# Mutating a minibinder against a cyanobacterial protein

The starting design is an 88-residue minibinder that rests its first and third helices against the target, a putative restriction endonuclease domain-containing protein from Cyanobacteriota. Every structure and outcome here is computed, and none is measured.

Target sequence: MLTLPRKKFALEEYHQIIASGVLKEDYLIELINGEIFEMSPVGFRHASCVKKINYLFAEKLGSKVIIGVQDPIKLNDNSEPQPDIVLLKPRHDFYANQHPTVEDIFLLIEVADSSIEYDRTFKIPIYAENKVQEVWLVDLNQNLLEVYQNPQTNYYQNIKKLSSQDSITLTQPETITVKLDRILF

Starting design: SDADTIRRIMREFFDKVFRKVEEKEKAGKDYTAEESSRDFRAHIAYVKETGKFDPNFDVDKHMPTLELMAEFLERFVGDRNRDRKMAQ

Co-folded model of the target and the binder:
């Protein structure tokens, strides 16, 4: 038996469904490579980590960034994920008329507990393909930070794993040092 | 407007499907893609026959949009049903 391919939703079709109001409840969904995924509920540790990251970068960078929290980013015509934290170039309109694109991103951060394999399998490769220059993946189960740099076709050439005892330097939009006990538990 | 009519047609269809899915789950059964396709066609036939929401609405003109929403619903319901079974 031939298996028919699943329909891949274009971003325009995805937006049409969202804008229509046919979903009665606020379902948390994202579009990755034309596939619609429902995002897992956010647990206490996940929410706490996001708050820590938001506070840290607001303190360190101020008006040099706009911080997106669980907001859509347009990667291409078939992918619009909702990363947990994104550090964006400042804009006068605060992105009021369009979602940020890859060129707007200084740093993208995913925080994962039960979603770690989903993030590694689906999100990291699409970020690399679209040339997101630096991605952080917080592994709440192992209490480690995975740092992905130097994007290639569908992977990152440089991957580091850091613990709460480590620090890392962010160079864009300016040089800051982040002590990872500010982010990790 | 045509957009409002589309929304009302498909809001009613979504509500019918969610109710059926809940009933099927209580009975330990799945709401299948075949059932979804059948129910969508029946709903559209009903709307065309009765002129519900707007008797002047051209259903055939807007069928691609209605079908897109039905396909989204089928996918959304199917994925959620699988996830609930894994959690049990």
């Amino acid at each position: 038996m031939l298996t028919l391919p699943r329909k891949k939703f274009a971003l325009e079709e995805y937006h049409q469904i969202i804008a229509s109001g046919v979903l009665k409840e606020d379902y948390l969904i994202e579009l990755i490579n034309g596939e619609i995924f429902e995002m897992s509920p956010v647990g206490f540790r996940h929410a706490s980590c996001v708050k820590k990251i938001n506070y840290l970068f607001a303190e360190k960078l101020g008006s040099k960034v706009i911080i997106g929290v669980q907001d859509p980013i347009k990667l291409n015509d078939n992918s619009e994920p909702q990363p947990d934290i994104v550090l964006l170039k400042p804009r006068h309109d605060f992105y009021a008329n369009q979602h940020p694109t890859v060129e707007d991103i200084f740093l993208l951060i995913e925080v994962a507990d039960s979603s770690i394999e989903y993030d590694r399998t689906f999100k990291i490769p699409i970020y690399a393909e679209n040339k997101v220059q630096e991605v952080w993946l917080v592994d709440l189960n192992q209490n480690l930070l995975e740092v992905y740099q130097n994007p290639q076709t569908n992977y990152y050439q440089n991957i580091k794993k850091l613990s709460s005892q480590d620090s890392i330097t962010l160079t864009q939009p300016e040089t800051i040092t982040v002590k990872l006990d500010r982010i990790l538990f | 407007s045509d957009a409002d009519t589309i929304r009302r047609i498909m809001r009613e269809f979504f509500d019918k499907v969610f109710r059926k899915v809940e009933e099927k789950e209580k009975a330990g059964k799945d709401y299948t893609a075949e059932e979804s396709s059948r129910d969508f066609r029946a709903h559209i036939a009903y709307v065309k026959e009765t002129g519900k929401f707007d008797p002047n609405f051209d259903v055939d003109k807007h069928m691609p949009t209605l079908e897109l929403m039905a396909e989204f619903l089928e996918r959304f319901v199917g994925d959620r049903n699988r996830d609930r079974k894994m959690a049990q």

On binder helix 1, R7, R11 and F14 follow the target's S20–K24 stretch. On helix 3, F72 nestles among the target's hydrophobic F9, I17, L23, I29 and I36. Farther along, binder R75, D79 and R80 form salt bridges with target E35, R6 and E38, respectively.

Each round mutates the baseline, meaning the best design so far.

## Round 1: L68A and E71D

Is L68A with E71D an upgrade? No, it is a predicted downgrade, and the baseline stands.

On binder helix 3, L68 touches target F9 and E13, while E71 leans on target K7. With both shortened, the binder cannot be placed reliably. Lost packing is a plausible cause, though neither mutation can be singled out.

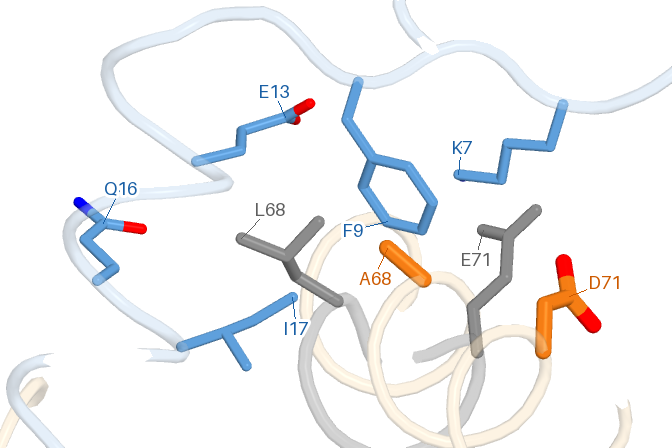
L68A and E71D near target K7, F9, E13 and I17, with old side chains gray, new ones orange and target residues blue. Only one of the repeated predictions is pictured each time, with dashes for its possible hydrogen bonds; the description keeps to bonds found in a majority of the models.

## Round 2: R80Y

Quick sanity check on R80Y: gain, loss, or wash? A predicted loss, so R80 stays.

Binder R80 lies against target Y27 and pairs with target E38. Tyrosine cannot supply that positive charge, which may be why the variant has no dependable modelled position.

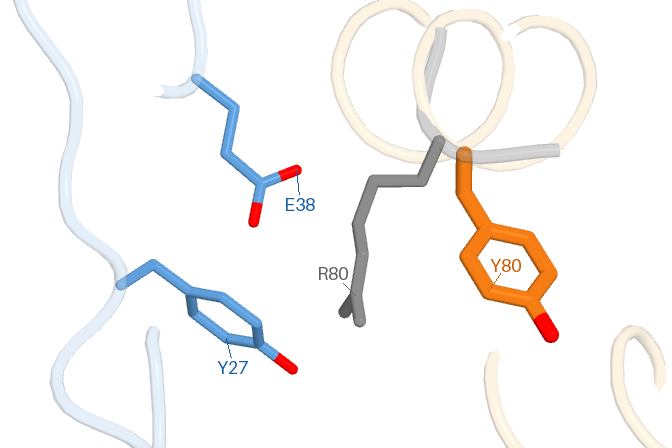
R80Y beside target Y27 and E38, with the variant laid onto the earlier design's pose.

## Round 3: R75S and D83L

True or false: R75S with D83L would cost the binder some binding? False; predicted binding rises sharply, and both mutations enter the baseline.

Binder R75 bonds to target E35 and the K7 backbone, but sits near the target's equally positive R6. Serine gives up those bonds, avoids the repulsion and touches target F9. Binder D83 has no lasting partner, whereas leucine reaches the target's aromatic F37, Y118 and F122. Charge relief and hydrophobic burial could both contribute.

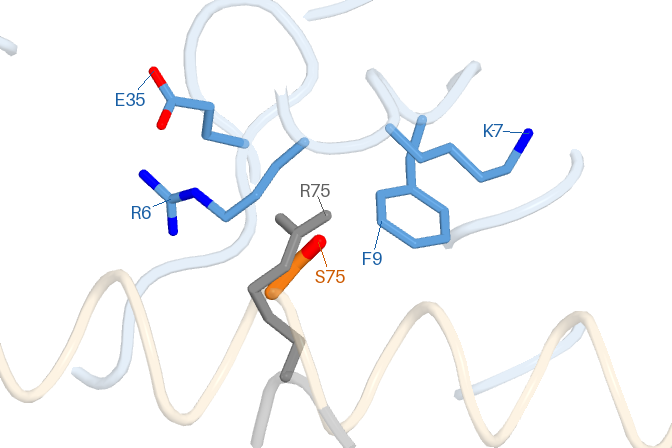
R75S with target R6, K7, F9 and E35.

## Round 4: R82K

How does R82K alter the interaction with the target? The modelled interaction is greatly diminished, and R82 is kept.

Despite its closeness to target R6, this helix 3 arginine pairs with target E35 and rests on F122. Lysine holds neither contact, and on binder helix 1, D15 and F18 part from target K24 and Y27. Charge alone seems insufficient without arginine's reach and broad, flat tip.

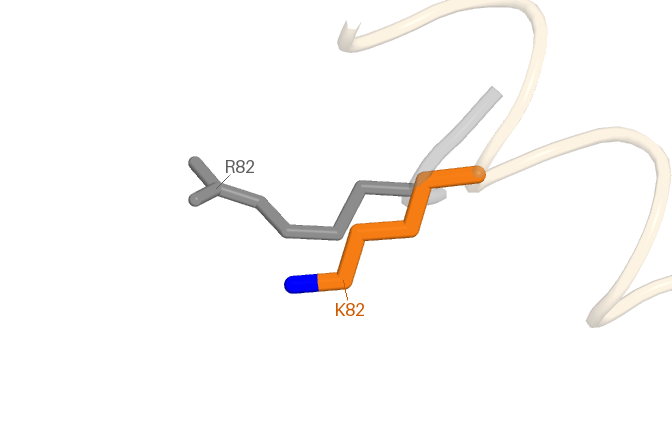
R82K, with the old binder laid onto the new pose and no target residue close enough to draw.

## Round 5: R7A

Is R7A an upgrade? No, it is computed to be a downgrade and is dropped.

Binder R7 covers target G21, while alanine only grazes target S20 and V22. The salt bridge from binder D15 to target K24 also disappears. A methyl group may be too short to cover this end of the loop.

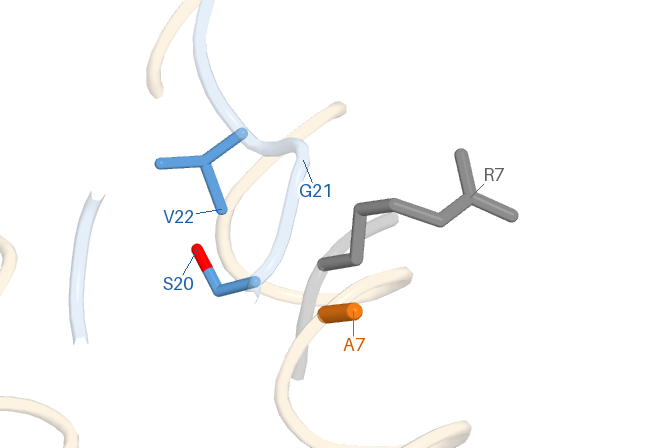
R7A beside target S20, G21 and V22.

## Round 6: G78A

Is G78A a gain, a loss, or a wash? A large predicted gain, and it joins the baseline.

Binder G78 hardly reaches target R6, but alanine settles against it. Binder S75 also gains a hydrogen bond to that arginine, and binder R7 meets target S20. The added methyl probably fills a gap, and it may steady helix 3, since alanine favors helices far more than glycine does.

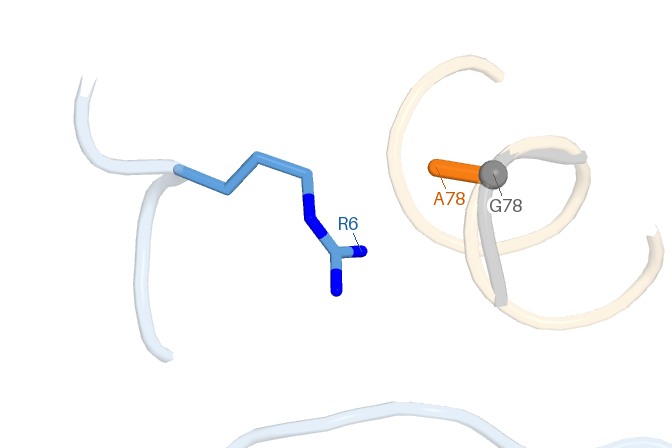
G78A next to target R6.

## Round 7: D79N

True or false: D79N would weaken binding? False; the design gains predicted binding, and N79 is carried forward.

Binder D79 pairs with target R6 but lies near the negative target E35. Neutral asparagine hydrogen-bonds to E35 and the target's I36 backbone while staying against F37. Binder S75 shifts its hydrogen bonding from R6 to that same backbone, and binder F72 picks up target Y14 and I29. Turning a repulsion into hydrogen bonds apparently outweighs the lost salt bridge.

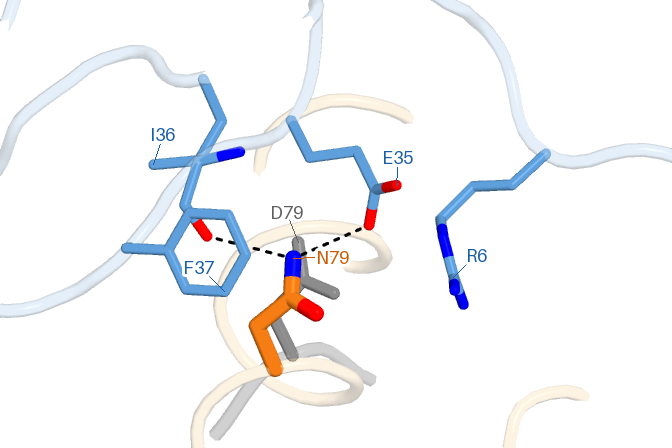
D79N among target R6, E35, I36 and F37.

## Round 8: F76M

What does F76M do to the interaction? It leaves the predicted interaction essentially unaltered, so the baseline keeps F76.

The binder's ring spans target Y27, I29, I36 and E38, whereas methionine touches target L23 and I36. Binder F18 and M69 lose touch with target L23 and V22. A flexible hydrophobic chain seems an adequate substitute even so.

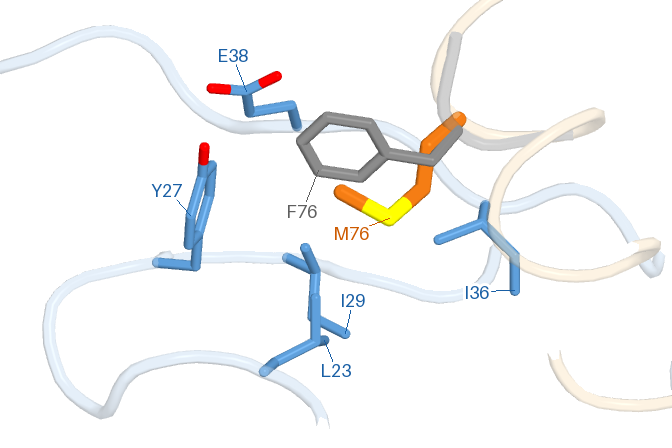
F76M with target L23, Y27, I29, I36 and E38.

## Round 9: R19K and S75N

Is R19K with S75N an upgrade? No, the prediction is more of a sidegrade, and neither is adopted.

Binder position 19, on helix 1, has no stable target contact with either side chain. Binder N75 preserves serine's hydrogen bond to the target I36 backbone and adds contact with target F9 and E35. Binder F72 meanwhile loses target Y14 and I29.

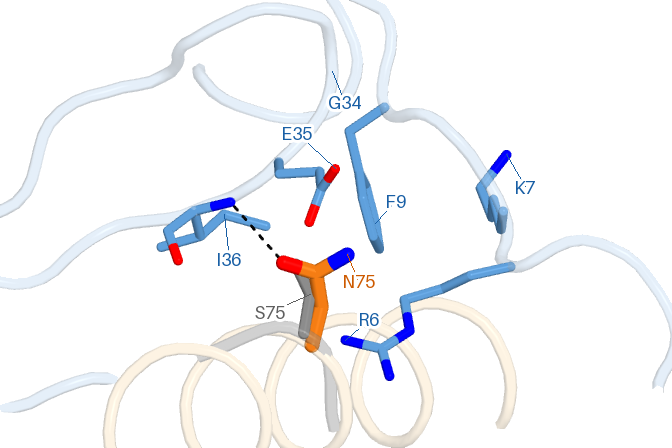
S75N near target F9, E35 and I36.

## Round 10: F76W

Quick check on F76W: gain, loss, or wash? A computed wash, leaving the baseline unchanged.

Tryptophan retains target I36 and E38 but gives up Y27 and I29. Binder L68 gains target E13, while binder R11 and F18 lose target G21 and L23. The larger ring appears to fit without adding anything useful.

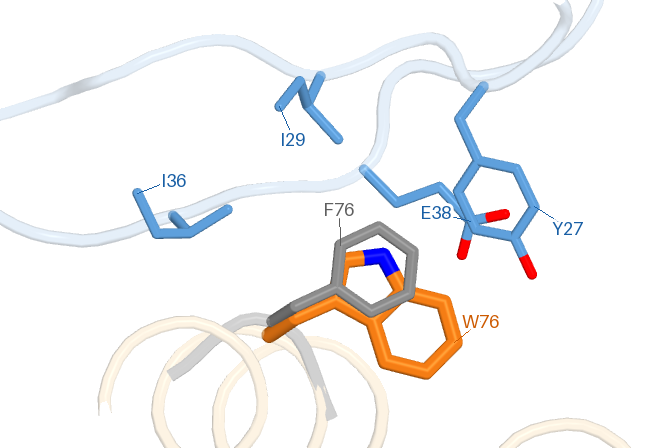
F76W with target Y27, I29, I36 and E38.

## Round 11: R11K and N79F

True or false: R11K with N79F would cost some binding? True, much of the predicted binding is lost, and both are discarded.

Binder R11 hydrogen-bonds to the backbone of target G21 and V22, whereas lysine merely brushes the loop. Binder F79 lies against target F37, E38 and Y118 but cannot make asparagine's hydrogen bonds, and binder L83 loses F37. Polar anchors vanish on both helices, so either mutation or both could be responsible.

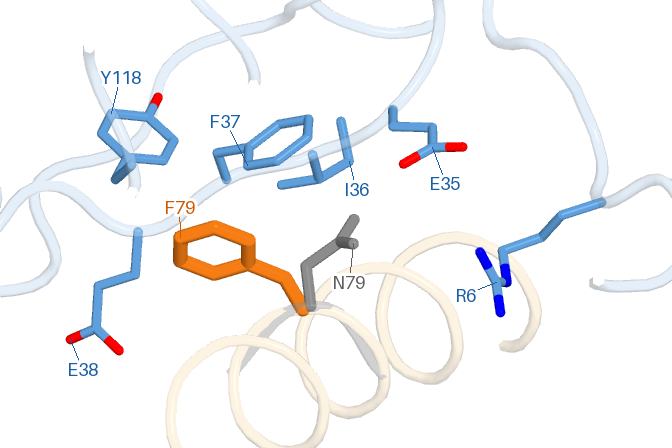
N79F among target E35, I36, F37, E38 and Y118.

## Round 12: L68F and F76I

How do L68F and F76I alter the interaction? The modelled interaction stays about the same, and the baseline holds.

Binder F68 keeps leucine's contacts with target K7, F9 and I17 and adds E13. Binder I76 retains only target Y27 and I36, and binder F72 loses target L23. Both hydrophobic swaps may be tolerated, or their effects may cancel.

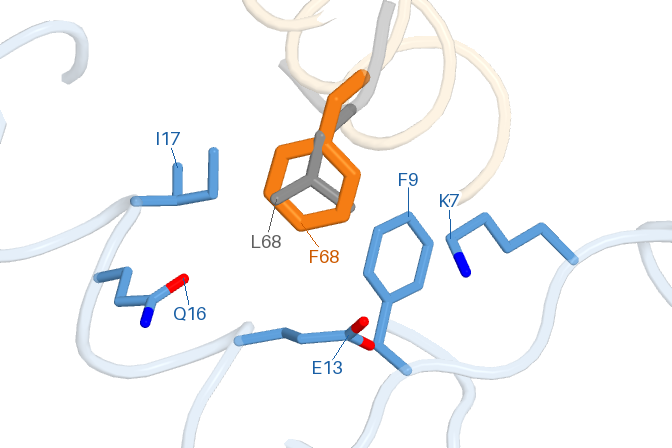
L68F near target K7, F9, E13 and I17.

## Round 13: D15G

Is D15G an upgrade? No, it is a predicted sidegrade, and D15 remains.

Glycine removes the salt bridge between binder helix 1 and target K24. That pair seems to contribute little, as is common when water competes for surface charges. Its disappearance is therefore unlikely to explain the results for R82K and R7A.

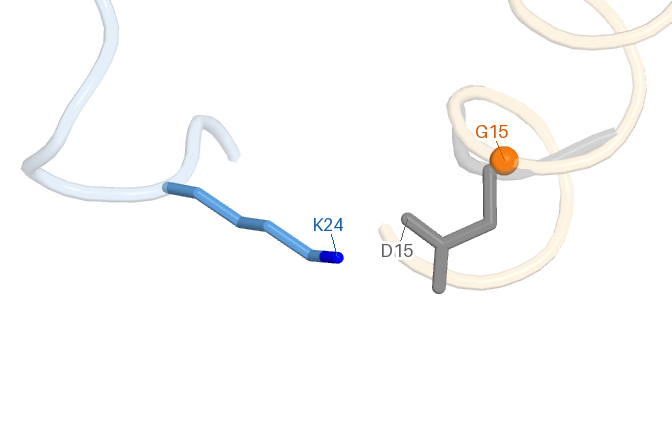
D15G beside target K24.

## Round 14: S75N

Is S75N alone a gain, a loss, or a wash? A predicted wash, so S75 stays.

Asparagine again keeps the bond to the target I36 backbone and adds target F9 and E35, this time at no cost to binder F72. The extra contact evidently buys little, and the matching outcome in round 9 suggests that R19K is close to neutral.

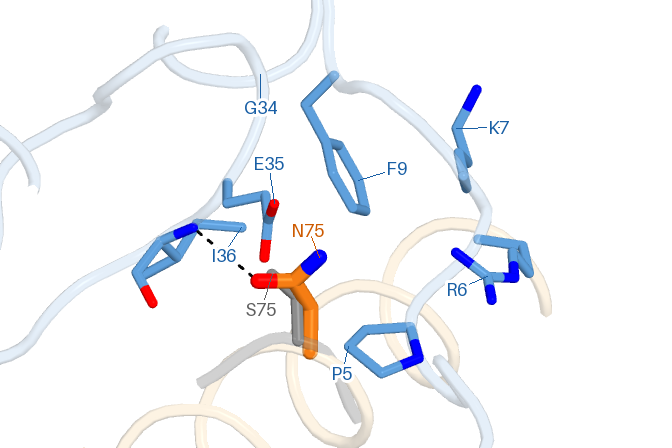
S75N with target P5, R6, K7, F9, G34, E35 and I36.

## Round 15: R11L and F14E

True or false: R11L with F14E would reduce binding? True, predicted binding falls steeply, and neither is kept.

Binder L11 touches target V22, but its side chain cannot replace arginine's hydrogen bonds to the loop. Binder F14 covers target V22 and L23; glutamate stays on L23, leaves V22 and bonds to the target K24 backbone. Losing arginine's bonds and placing a charge on a hydrophobic patch are both plausible causes, which this pairing cannot separate.

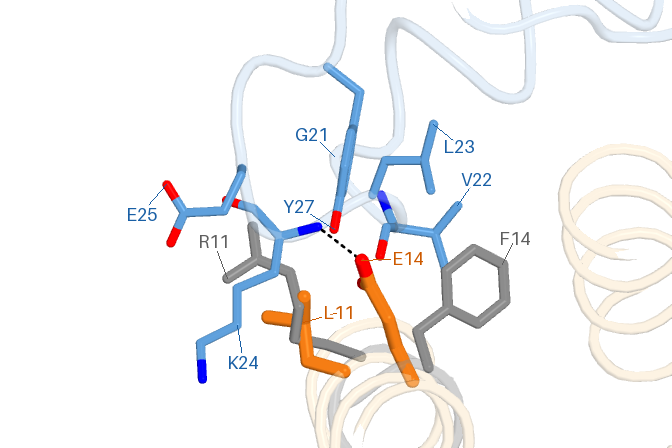
R11L and F14E along target G21, V22, L23 and K24.

## What this target wants from a binder

The best design is the baseline from round 7, which carries R75S, G78A, D79N and D83L. It is predicted to bind far better than the start, with a confidently modelled interface.

Final design: SDADTIRRIMREFFDKVFRKVEEKEKAGKDYTAEESSRDFRAHIAYVKETGKFDPNFDVDKHMPTLELMAEFLESFVANRNRLRKMAQ

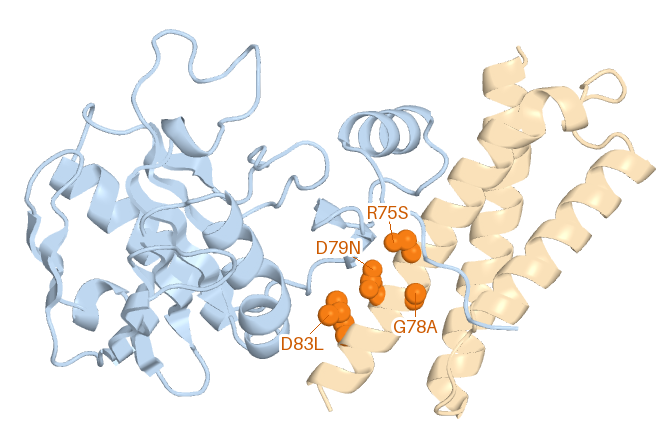
The whole final complex, with the target pale blue, the binder pale orange and side chains that differ from the start as orange spheres.

The predictions favor a hydrophobic center, with binder F14, F18, L68, F72 and F76 covering the surface around target F9, L23, Y27 and I36. Binder position 76 accepts several hydrophobic shapes, while the case for F72 rests on its contacts alone. Binder L83 and M86 extend the interface to the target helix bearing Y118 and F122, although L83 is only tested alongside S75.

Near the target's oppositely charged R6 and E35, the favored binder has neutral serine or asparagine at 75, alanine at 78 and hydrogen-bonding asparagine at 79. Arginines are preferred at binder positions 80 and 82 to reach target E38 and E35, and at 7 and probably 11 to hold the target's G21–V22 segment.

The predictions disfavor replacing those arginines, even with lysine at 82, and leaving glycine at 78 or a negative charge at 79. With less certainty, because the mutations come in pairs, they also argue against shortening binder residues 68 and 71, putting a charge at 14 or placing an aromatic ring at 79.